User: The target is an SCP2 domain-containing protein from Bacillaceae.

Target sequence: MDLDFFAEKMNNAHFIQPLLPNENLRIEFFVKNINKKSTLVLQKGNCHISSDDEFFHVQIIGEEKHFQDCFHSPIRLLQLVKLGAMEAKGSFRNILRIESLIQLCK

Starting minibinder sequence: MKSIMEKILEKLVKIEKKNGRDFFSKEKKKGLKKLIEVFFGEDPTKEDAKEIVDMFNQAMKKKPKELEDILEDFIEFEKEEEEEEN

A model of the two together, with the target as the first chain:
Amino acid sequence: MDLDFFAEKMNNAHFIQPLLPNENLRIEFFVKNINKKSTLVLQKGNCHISSDDEFFHVQIIGEEKHFQDCFHSPIRLLQLVKLGAMEAKGSFRNILRIESLIQLCK
Amino acid sequence: MKSIMEKILEKLVKIEKKNGRDFFSKEKKKGLKKLIEVFFGEDPTKEDAKEIVDMFNQAMKKKPKELEDILEDFIEFEKEEEEEEN
């Protein structure tokens, strides 16, 4: 999973820019099988990986293979959550926004 | 006396029909309305409306299956909110 590459893909996807928030939306990705945490910041024109991991609005937890599915296959985040393969913590409104952005950018 | 939301939905339906697609069942219109509300609020402005129509026109061209698939989750979200009335 290459979050830096995905952040740049979002920045360059002109048609989804209206869906990106004007304020920061922070998502922590916890890849539990390798114990790795990364925070993606979504903001109009400035999607990037945060150097500051102190805060998130949403946490997505799973194994590396399921993150690969989520970003690189037709499988949706919420399908994996419903199957129990991944967890998503945060407001459901924000989880829907994140899923939509991932789907439209992949 | 159509709301801005109704104008957005009506314009998107017209664009779909012009392109030979019948994307918008009644349930999918509800999902799309909810999606717009989640991203832009319940009362989008005129400026928002132009941006929304342009964005969805491109999404329907570039990522139609992906858009259709995420609308399923917005339809379910709408049902959960309606159940709170009971």

All structures and binding effects discussed here are predicted, not measured.

Does the binder's I70A variant bind the target more tightly than the starting sequence does?

Expert: No, it is predicted to bind far less tightly. I70, in binder helix 4, rests against the target's S100, Q103 and L104, whereas alanine only grazes S100. The salt bridge from binder D73 to target K82 also disappears. A methyl group probably cannot fill the space that isoleucine occupies. The starting design remains the parent sequence.

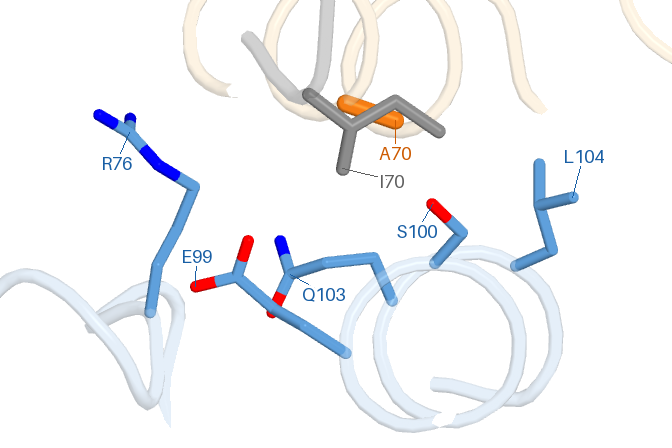
I70A near target S100, Q103 and L104, with the old side chain gray, the new one orange and target residues blue. Throughout, dashed lines are the polar contacts of just the one model drawn; the text counts only contacts that most of the models share.

User: Would the binder bind better or worse after M55F and F77L?

Expert: Better, according to the prediction. In helix 3, M55 touches target P18 and L19, while F55 reaches F15, L19 and L104. In helix 4, L77 keeps the old contacts with target F92 and L96 and adds R93. The new ring at 55 may span its hydrophobic patch well, but neither substitution can take the credit alone. Both enter the parent sequence.

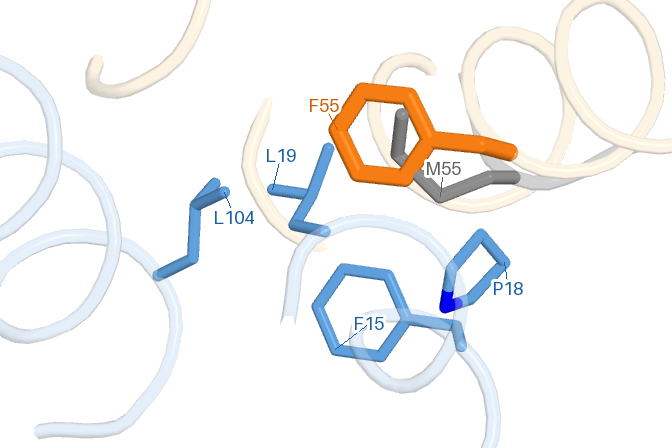
M55F beside target F15, P18, L19 and L104.

User: With I70H, does the binder become less sticky toward the target?

Expert: Yes, it is expected to be far less sticky. Histidine hydrogen-bonds to target S100 and touches E99 and Q103, but gives up isoleucine's contact with L104. A polar ring seems a poor replacement for a well-fitted hydrocarbon here, even with a hydrogen bond gained. I70 stays.

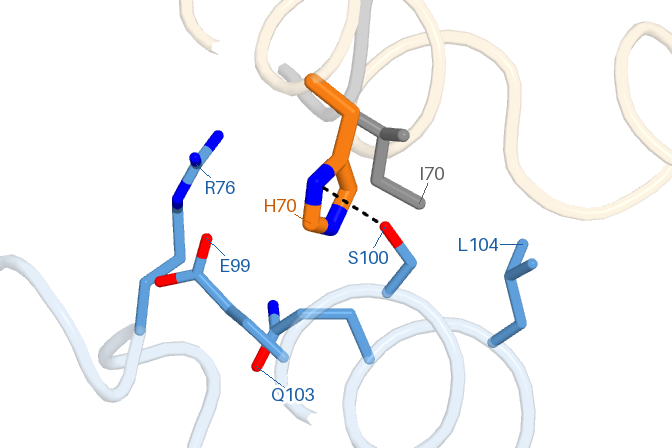
I70H among target E99, S100, Q103 and L104.

User: What does E80Q do to affinity for the target?

Expert: It leaves predicted affinity about the same. Either side chain lies against target F92 from helix 4, so the charge appears unnecessary. The salt bridge between binder E81 and target R93 is lost too, with no evident net cost. The parent sequence keeps E80.

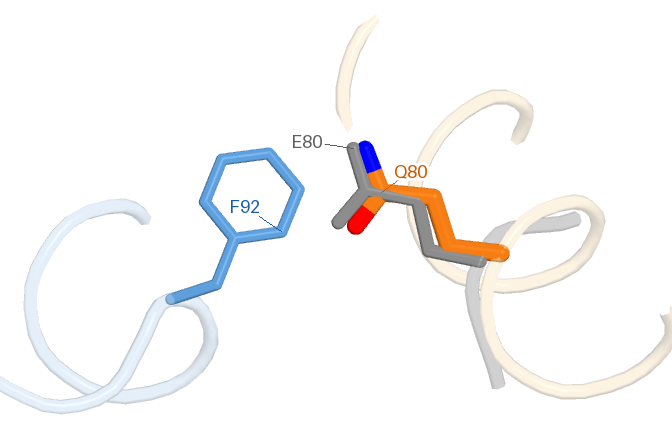
E80Q next to target F92.

User: Would Q58I with K63G disrupt binding to the target?

Expert: Yes, modelled binding weakens. In helix 3, I58 touches target F15 as glutamine does, though binder A59 loses that contact. In the following loop, K63 leans on target L104 and hydrogen-bonds to the backbone of K106, while glycine makes no lasting contact. Losing that attachment is a plausible cause, although the substitutions are not separated. Neither is kept.

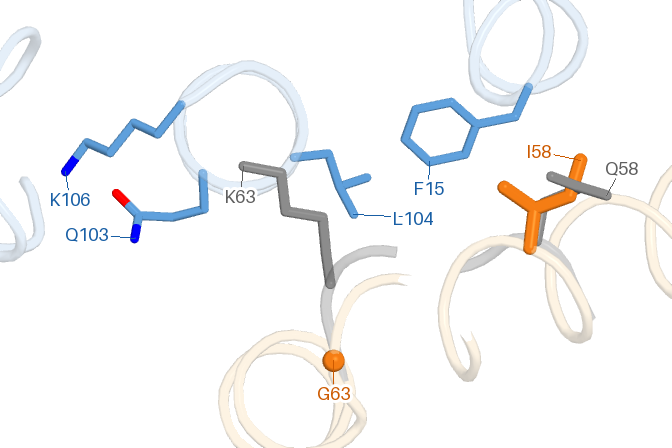
Q58I and K63G with target F15, Q103, L104 and K106.

User: Does the variant with F39L and L77F bind more tightly than the parent sequence does?

Expert: No, less tightly in the prediction. F39, in helix 2, contacts target L19, R97 and S100, and the smaller leucine no longer reaches S100. Restoring phenylalanine at 77 removes that position's contact with target R93. Either loss could contribute, and the parent sequence retains F39 and L77.

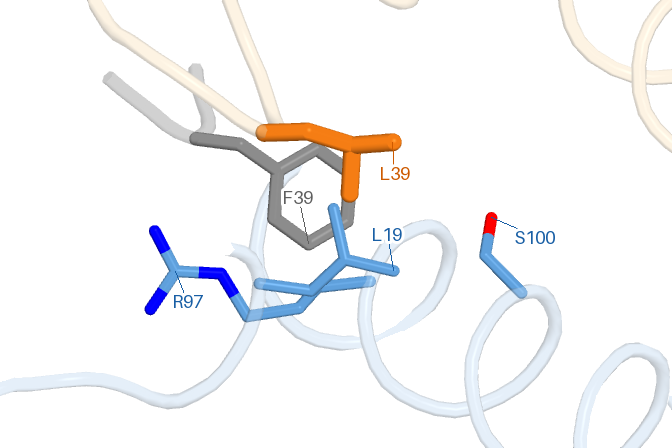
F39L beside target L19, R97 and S100.

User: Would binding be better or worse after E51L?

Expert: Neither, it is predicted to be similar. This helix 3 position touches target P18 as either glutamate or leucine, and the other contacts hold. A more hydrophobic side chain apparently finds nothing extra to grip, so E51 stays.

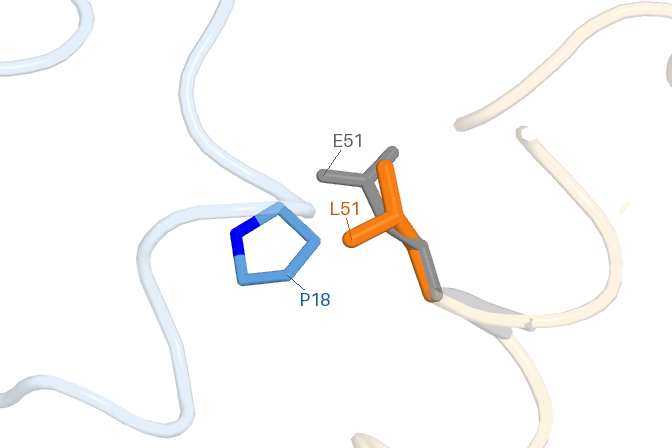
E51L next to target P18.

User: With K63W and D69W, does the binder become less sticky?

Expert: Yes, its computed binding is much weaker. W63 lies against target H14 and F15, giving up lysine's contact with L104 and hydrogen bond to K106. In helix 4, W69 trades target R76 for Q103 and L104. Binder F55 also loses target L104, and binder Q58 loses target F15. The bulky rings seem to rearrange the interface at the expense of existing packing. Both are dropped.

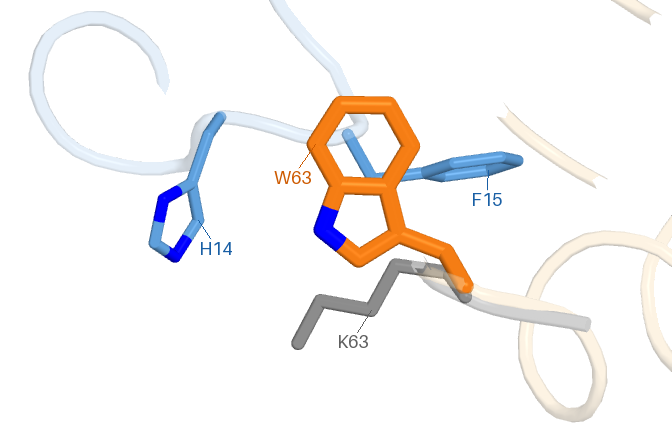
K63W near target H14 and F15, with the old binder laid onto the new pose.

User: What does D69E do to affinity?

Expert: It leaves the expected affinity essentially unchanged. Glutamate keeps the negative charge and sits against target R76 just as aspartate does, so there seems to be room for the extra length but no reward. The parent sequence keeps D69.

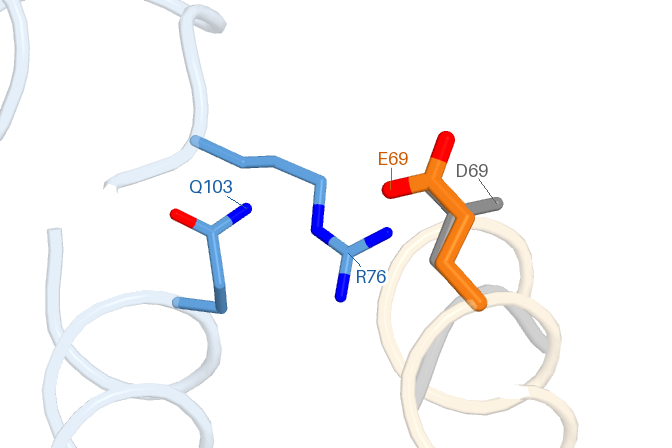
D69E with target R76 and Q103.

User: Would I70V with E81L disrupt binding?

Expert: Yes, binding is predicted to suffer. V70 keeps target S100 but touches Q103 in place of L104. Further along helix 4, L81 cannot form glutamate's salt bridge to target R93 and finds no stable partner. Since that bridge also vanishes harmlessly in the E80Q variant, the shorter side chain at 70 is the likelier cause, though this is an inference. Neither substitution is carried forward.

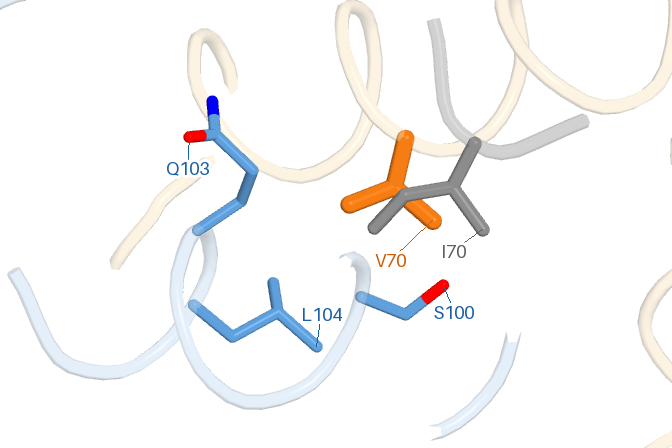
I70V beside target S100, Q103 and L104.

User: Does the variant with K28R and D69Q bind more tightly than the parent sequence?

Expert: No, about as tightly, by prediction. Position 28, in helix 2, has no persistent target contact as lysine or arginine. Q69 still rests on target R76, suggesting that this contact does not need a negative charge. The parent sequence is unchanged.

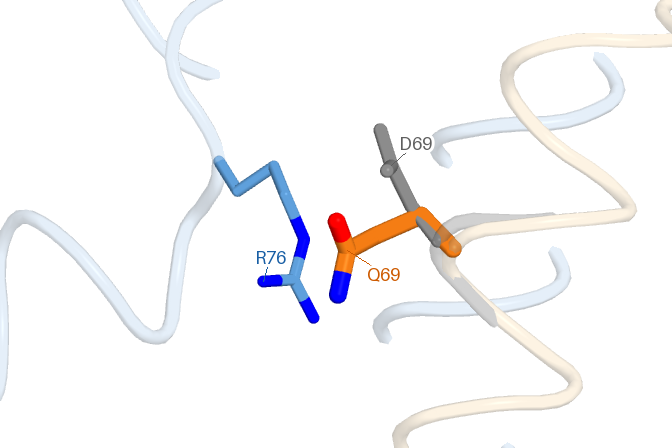
D69Q next to target R76.

User: Would the binder bind better or worse after E66Y?

Expert: Worse, the prediction suggests. Tyrosine touches target Q103 from helix 4, as glutamate does, and gains no new partner. Binder A59 loses its contact with target F15, but the contacts do not clearly explain the decline. E66 stays.

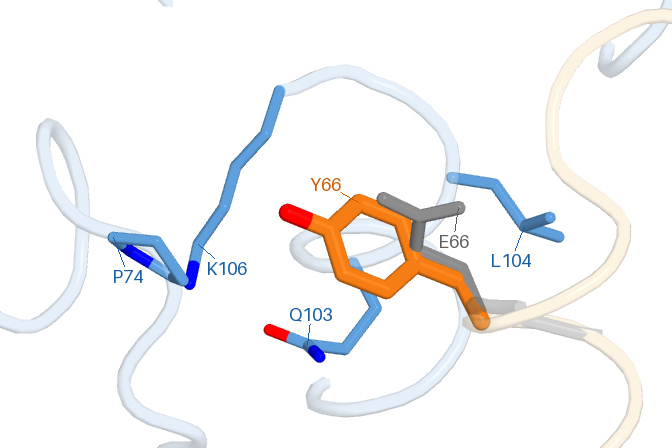
E66Y among target P74, Q103, L104 and K106.

User: With V38W and F39R, does the binder become less sticky toward the target?

Expert: Yes, far less sticky as modelled. In helix 2, W38 retains valine's contacts with target R93 and R97 and adds hydrogen bonding to R93. R39 keeps target L19 and hydrogen-bonds to the backbone of P18, but loses the ring's packing against R97 and S100 and brings a positive charge close to target K44 and R97. Binder F40 also loses target L19. Repulsion and lost packing probably outweigh the new bonds, though tryptophan may share the blame. Neither is kept.

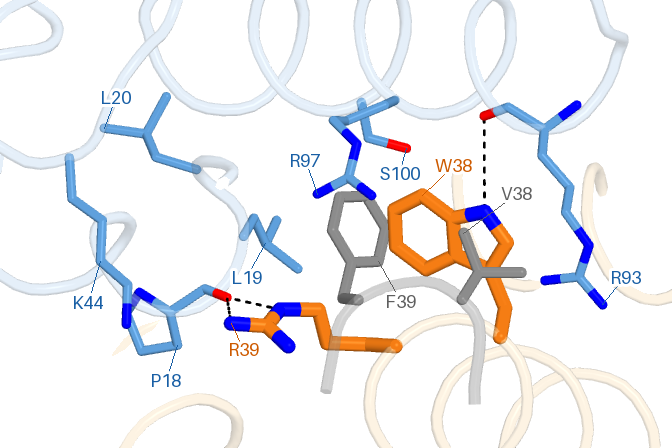
V38W and F39R with target P18, L19, K44, R93, R97 and S100.

User: What do F40M and I70L together do to affinity?

Expert: They reduce predicted affinity. F40, in helix 2, covers target P18 and L19, while methionine reaches only P18. L70 keeps target S100 and L104 and adds Q103, as binder E66 loses its own contact with Q103. The cost could come from the missing ring, leucine's different branching, or both. F40 and I70 remain.

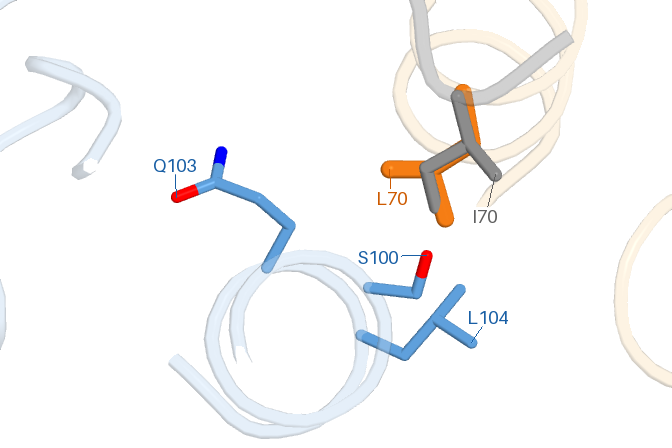
I70L beside target S100, Q103 and L104.

User: Would S25T disrupt binding to the target?

Expert: No, it is predicted to enhance binding. Neither serine nor threonine at this loop position makes a sustained target contact, and the only change at the interface is that binder E66 leaves target Q103. The contacts do not explain the gain. T25 joins the parent sequence.

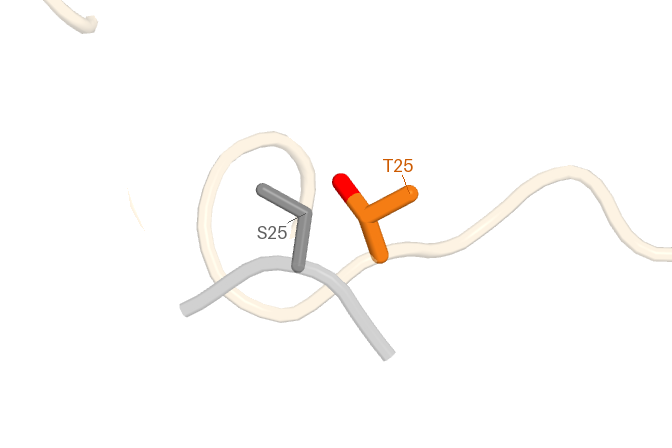
S25T, with no target residue close enough to be drawn.

User: Does the variant with Q58N and K62W bind more tightly than this parent sequence?

Expert: No, it is expected to bind less tightly. Q58 and K62 both lie against target F15 from helix 3. N58 keeps that contact, but W62 settles nowhere on the target. New contacts from binder F55 to target P18 and binder K63 to target F15 apparently do not compensate. Lysine's flexible chain may fit here better than a rigid ring, though its effect is not isolated. Both substitutions are dropped.

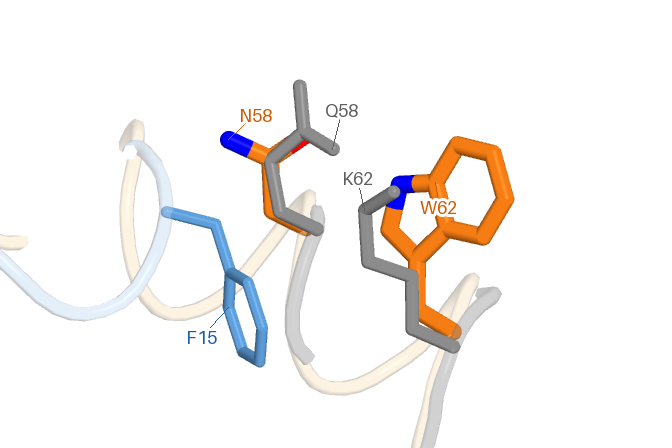
Q58N and K62W with target F15.

User: Would binding be better or worse after Q58E?

Expert: Neither, computed binding is similar. Glutamate has nearly the same shape as glutamine and still touches target F15. Contacts from binder L77 to target R93 and binder E80 to target F92 lapse without an apparent penalty. Q58 stays.

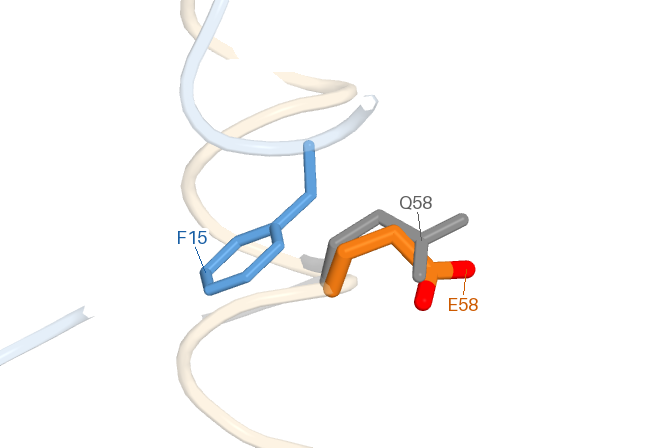
Q58E next to target F15.

User: Which design is best overall?

Expert: The one carrying S25T, M55F and F77L. It is predicted to bind far better than the starting design, and its interface is modelled with confidence.

Final sequence: MKSIMEKILEKLVKIEKKNGRDFFTKEKKKGLKKLIEVFFGEDPTKEDAKEIVDFFNQAMKKKPKELEDILEDFIELEKEEEEEEN

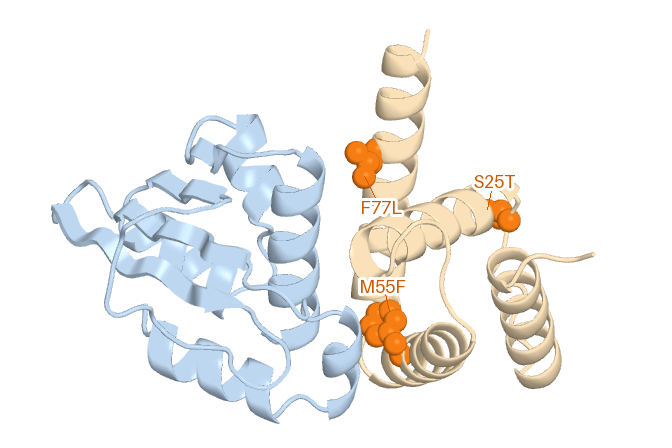
The whole final complex, with the target pale blue, the binder pale orange and the side chains from S25T, M55F and F77L as orange spheres.

User: What does this target want from a binder?

Expert: The predictions favor closely fitted hydrophobic side chains. Binder I70 suits target S100 and L104: alanine and histidine do far worse, and variants containing valine or leucine also lose ground, each alongside another substitution. Phenylalanines at binder positions 39, 40 and 55 surround target L19 and between them reach F15, P18, R97 and L104. Binder F74 and L77 cover target L96, with L77 also on F92, although the benefit of L77 is seen only together with F55.

The favored design also keeps long, flexible lysines, with K62 against target F15 and K63 bonded to the backbone of target K106, and it has threonine at 25 for reasons the contacts leave open. Binder positions 51, 58, 69 and 80 each tolerate a change of charge with little predicted effect.

The predictions argue against shrinking binder position 70 or making it polar, and against tyrosine at 66. With less certainty, because the evidence comes from paired substitutions, they also discourage a positive charge at 39 near target K44 and R97, glycine at 63, and tryptophan at 62, 63 or 69. Where a variant gains hydrogen bonds but gives up hydrophobic packing, predicted binding falls.